The starting design is a 64-residue minibinder that lies against a CBS domain protein from Pseudonocardia, meeting it mainly with one helix and one strand.

Target sequence: MTTGPQRLAAPPESRDGDPPVSRMMTRRIIGLTPDAPASAALTLMASAGVHHLPVFYGNRCRAVLREADVIQHLAASPTSPVDRAATRVGRLIRPLTSVDMSARRSDAARCMNAAGTDAVLVIGHHGPAGIVTAADLVRSLADERAHPESAPS

Starting binder sequence: MILTLEEVEAFFEKNPEVKEFILAMLEDQGEEAELIHLNDKGKVYRVIARRLPDGRIVFSVERL

The binder's first strand pairs with the target's strand at Ile29 to Gly31. From the binder's second helix, Phe21 and Met25 cover a nonpolar patch, while Asp28 reaches the target loop around His126. All structures and outcomes here are computed rather than measured, with changes in binding reflecting how a structure prediction model rates each variant's interface.

The first trial, Asp40Glu, lengthens a binder loop residue that touches target Asp35 and makes a backbone hydrogen bond to target Arg88. Predicted affinity is about unchanged, and the starting design remains the current lead. Glutamate keeps the Asp35 contact without the Arg88 bond, suggesting that this bond is dispensable.

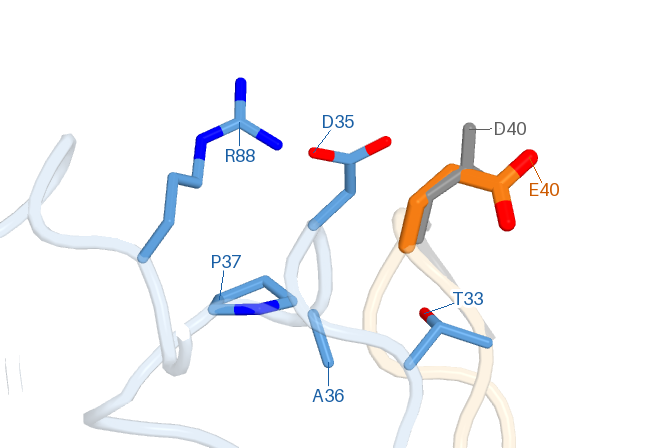
Asp40Glu near target Asp35 and Arg88, with the old side chain gray, the new one orange and target residues blue. In every panel, a dashed line is a polar contact in that particular model; the text follows the consensus of the predictions, so the two can differ.

Glu17His+Leu38Ser alters two binder sites. Glu17 touches target Gly58, while Leu38 pairs with target Gly31 and nestles among Leu32, Ala36, Ala40, Ala41 and Leu44. The variant comes out far behind in the prediction, and the model cannot place it confidently. Removing leucine from a hydrophobic hollow is a plausible cause, although neither swap is tested alone.

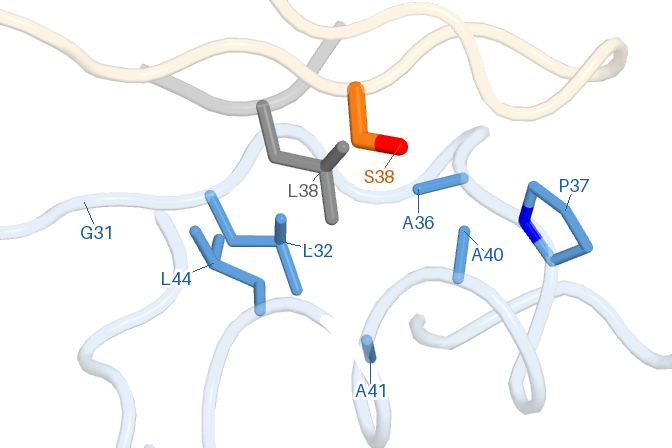
Leu38Ser among target Leu32, Ala36, Ala40, Ala41 and Leu44.

Leu35Ala shortens a binder strand residue resting on target Ile29. The prediction hardly moves, and leucine stays. Alanine only grazes Ile29, so this side-chain contact seems to contribute little in the starting design.

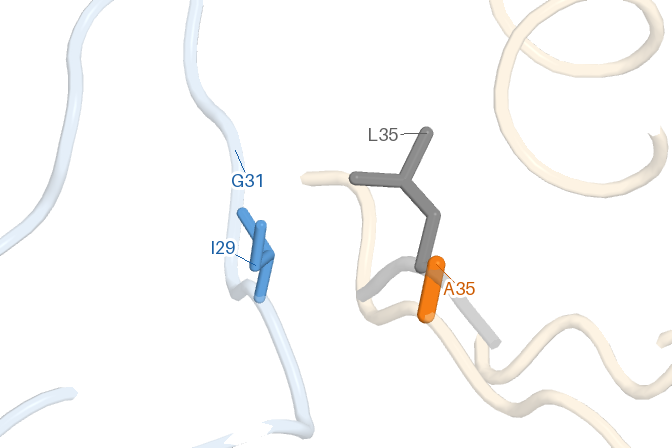
Leu35Ala beside target Ile29 and Gly31.

Asp40Val returns to the binder residue facing target Asp35 and Arg88. This variant is far less likely to bind, by the model, and has no reliable placement to inspect. Since glutamate is tolerated, valine's branching next to the backbone may suit the loop poorly.

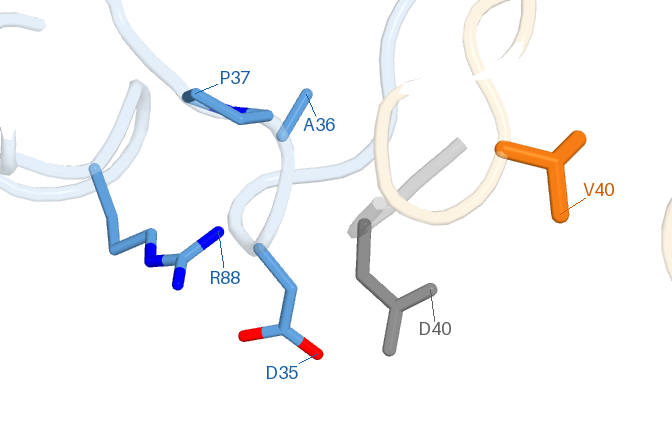
Asp40Val, laid onto the earlier design's pose, near target Asp35 and Arg88.

Asp28Glu extends the binder side chain that hydrogen-bonds to the backbone of target His125, His126 and Gly127. Predicted affinity rises sharply, making this the current lead. Glutamate keeps the backbone bonds to His125 and His126 and now lies along target Gly127, Pro128 and Ala129. Its extra methylene probably fits the loop better while preserving the carboxylate. Elsewhere, binder Glu20, Met25 and Leu35 gain contacts with target Asn59, Pro128 and Phe56, respectively.

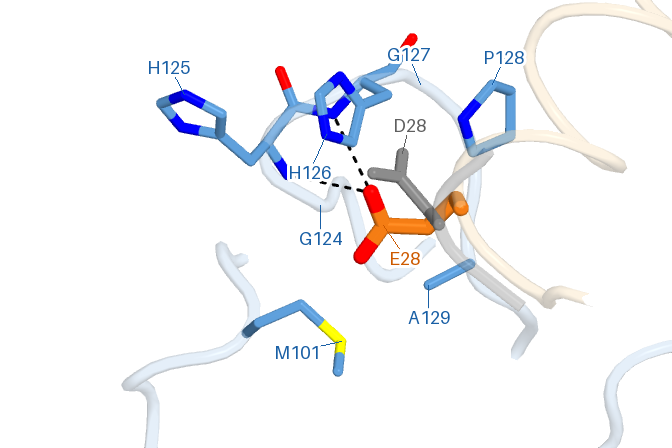
Asp28Glu against the target segment from Gly124 to Ala129.

Leu35Val trims a binder leucine that now touches both Ile29 and Phe56 of the target. The result is expected to be a weaker binder and is set aside. Valine misses Phe56 and only brushes Ile29, and binder Glu34 loses its backbone bond to target Ile29. Leucine may matter more once it reaches Phe56, which would explain the earlier tolerance of alanine.

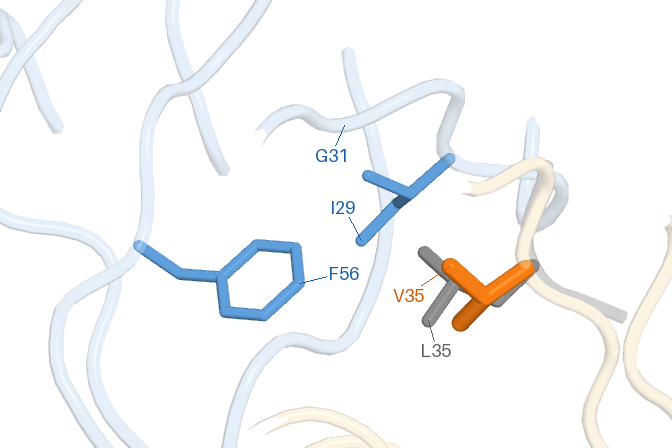
Leu35Val with target Ile29, Gly31 and Phe56.

In Glu34Tyr, an aromatic ring replaces a binder glutamate that lies against target Arg28 and pairs with the backbone of target Ile29. Predicted affinity falls. Tyrosine still touches Arg28, but the backbone bond disappears, suggesting that this end of the strand pairing loosens.

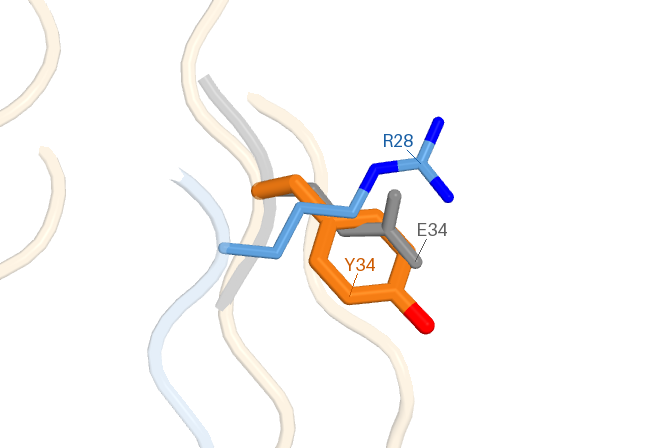
Glu34Tyr next to target Arg28.

Glu17Gly removes a side chain of the binder helix that contacts target Thr33 and Gly58. The swap is computed to be favorable and enters the current lead. Glycine scarcely reaches the target, while binder Glu20 takes up the Gly58 contact. Losing bulk may let the helix settle, though the contacts offer no firm explanation.

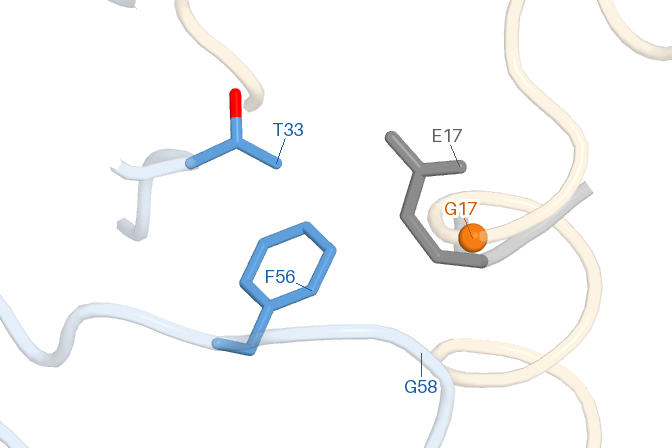
Glu17Gly near target Thr33, Phe56 and Gly58.

Asn39Met changes a binder strand residue that only skims target Ala36 and Pro37. It comes out far behind the current lead in the prediction. The binder docks differently, with Met39 pairing with target Ile29 and touching target Phe56 and Pro128. The new hydrophobic side chain may encourage a competing, poorer arrangement.

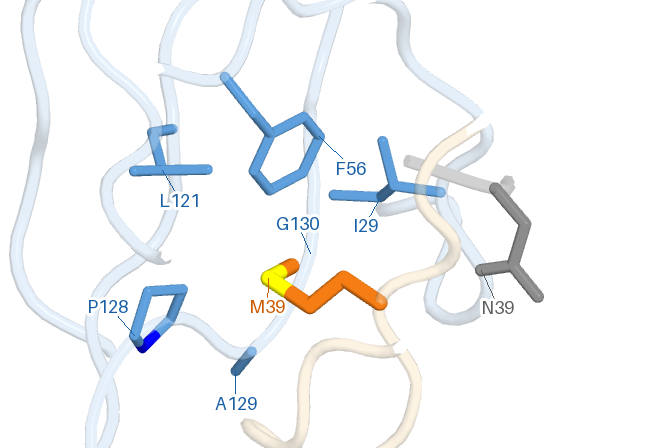
Asn39Met, with the old binder laid onto the variant's pose, near target Ile29, Phe56 and Pro128.

His37Met replaces a binder histidine in marginal contact with target Gly31, Leu32, Thr33 and Phe56. The variant is expected to be a stronger binder and becomes the current lead. Methionine rests against Phe56, where a flexible nonpolar chain probably fits better than a polar ring. Binder Glu34 also gains a salt bridge to target Arg28, and binder Leu38 a backbone bond to target Thr33.

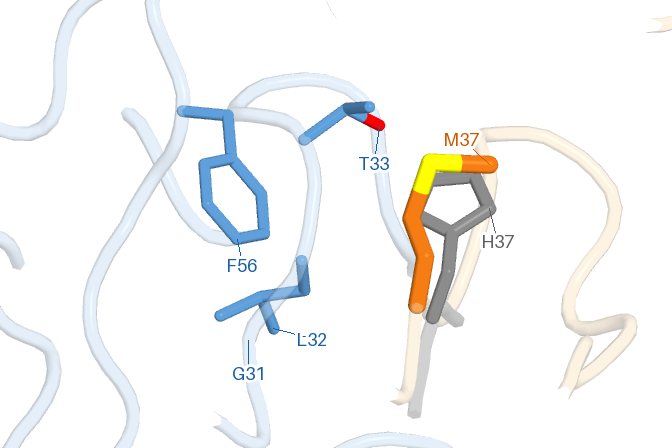
His37Met facing target Gly31, Leu32, Thr33 and Phe56.

Asn39Met+Asp40Pro changes the binder's lightly engaged Asn39 together with its neighbor, which touches target Asp35 and bonds to target Arg88. The pair comes out ahead in the prediction, and both swaps are carried forward. Met39 lies on target Thr33, Pro40 keeps the Asp35 contact, and binder Met37 adds target Gly31 and Leu32. Proline may restrain the loop so that methionine is accommodated, but it is never tested alone, and Met37 has also arrived since the earlier Asn39Met trial.

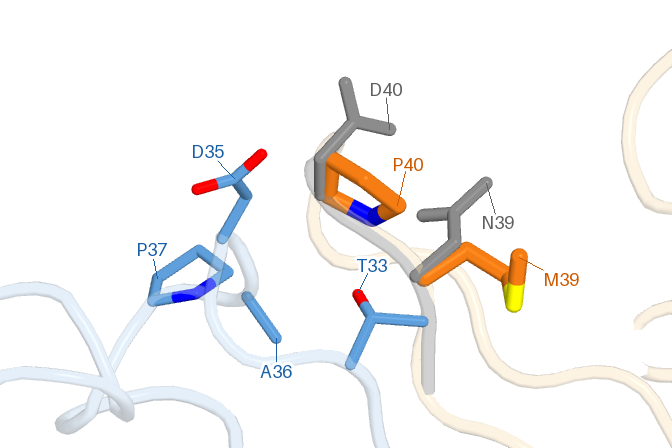
Asn39Met+Asp40Pro alongside target Thr33, Asp35, Ala36 and Pro37.

Glu20Gln neutralizes a binder helix residue hydrogen-bonded to target Asn59. Predicted affinity stays about level, so glutamate is retained. Glutamine makes the same bond and contact, implying that charge matters little here.

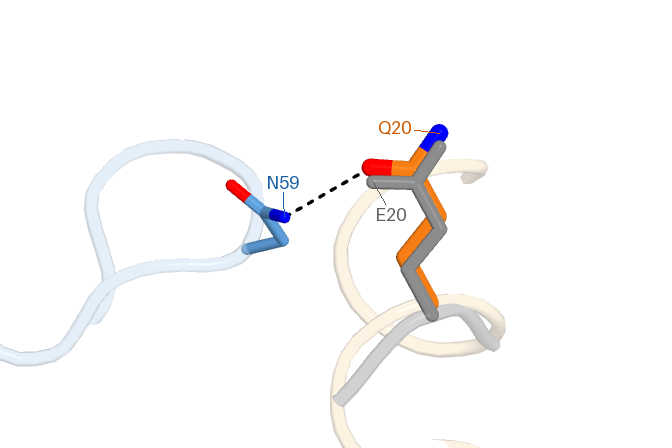
Glu20Gln opposite target Asn59.

Glu34Tyr is tried again, now that the binder glutamate forms a salt bridge with target Arg28. The swap is computed to be strongly unfavorable. The backbone bond to target Ile29 survives, but the salt bridge goes, as does the contact between binder Ile36 and target Arg28. Having a charge pair to lose may explain the larger penalty this time.

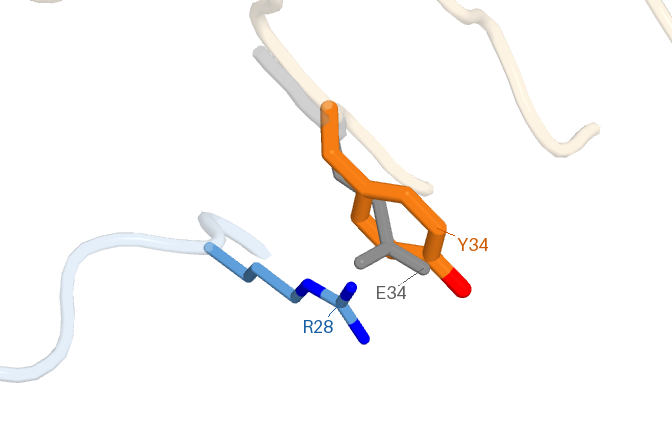
Glu34Tyr and target Arg28.

Ile36Tyr enlarges a binder residue that touches target Arg28 and Ile30 and pairs with the target backbone at Ile29 and Gly31. Predicted affinity falls steeply. Tyrosine preserves these contacts, but binder Gln29 and Glu34 lose their bonds to the backbone of target Arg27 and Ile29, respectively. The ring's bulk probably displaces neighboring parts of the interface.

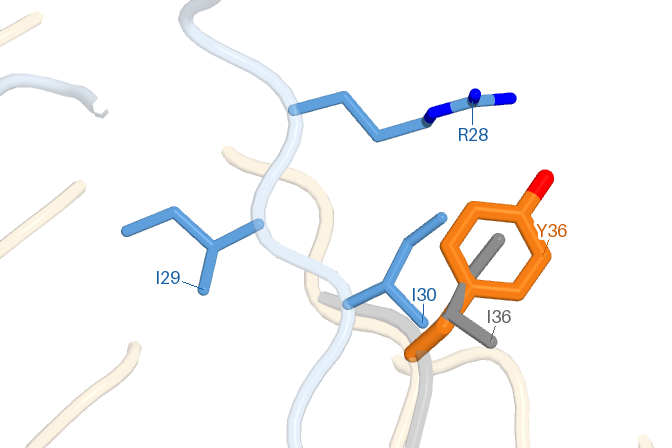
Ile36Tyr over target Arg28, Ile29 and Ile30.

Ala24Thr+Leu38Phe alters a binder alanine at the fringe of the target's His126 loop and the leucine seated by target Leu32, Ala36, Ala40 and Ala41. By the model, this variant is much less likely to bind. Threonine remains peripheral, while phenylalanine loses target Ala41 and the backbone pairing with target Gly31. The ring may be too large for the hollow, although the two effects cannot be separated.

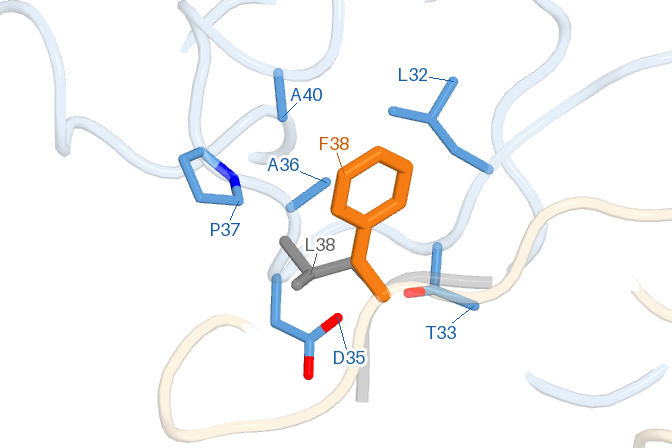
Leu38Phe, with the old binder laid onto the variant's pose, near target Leu32, Thr33, Ala36 and Ala40.

Glu27Pro changes a binder helix residue that leans on target His126. The variant is expected to be a weaker binder. Proline maintains that contact, but binder Glu34 loses its backbone bond to target Ile29. Lacking an amide hydrogen, proline may distort the helix and shift the strand that follows.

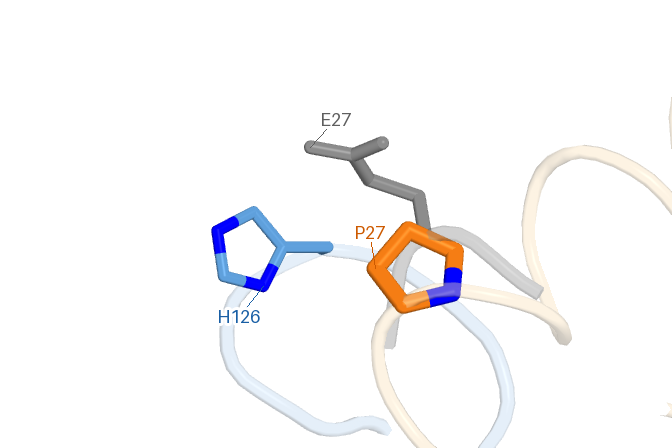
Glu27Pro beside target His126.

The best design overall carries Glu17Gly+Asp28Glu+His37Met+Asn39Met+Asp40Pro. It has a confidently modelled interface and is expected to be a far stronger binder than the starting design.

Final binder sequence: MILTLEEVEAFFEKNPGVKEFILAMLEEQGEEAELIMLMPKGKVYRVIARRLPDGRIVFSVERL

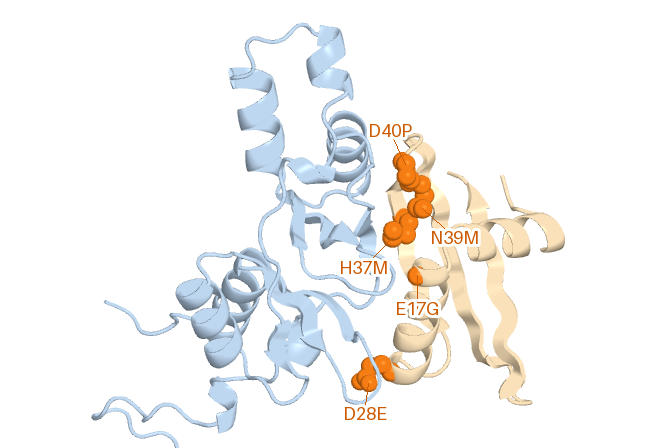
The whole final complex, with the target pale blue, the binder pale orange and side chains that differ from the start as orange spheres.

For this target, the predictions favor a binder strand whose positions 34, 36 and 38 pair with the target backbone from Ile29 to Thr33. Along it, they prefer glutamate at 34 opposite target Arg28, isoleucine at 36, leucine at 35 and methionine at 37 reaching target Phe56, and probably leucine at 38 in the hollow by target Leu32. Methionine and proline at 39 and 40 are supported only as a pair.

On the binder helix, the clearest preference is glutamate at 28, long enough to lie along the target's His126 loop while bonding to its backbone. Binder Phe21 and Met25 cover target Ile29 and Pro128, though neither is varied. Glycine is favored over glutamate at 17, and either glutamate or glutamine serves at 20. The predictions argue against tyrosine at 34 or 36, valine at 35 or 40, and proline at 27, and more broadly against swaps that keep a local contact while disturbing the strand pairing.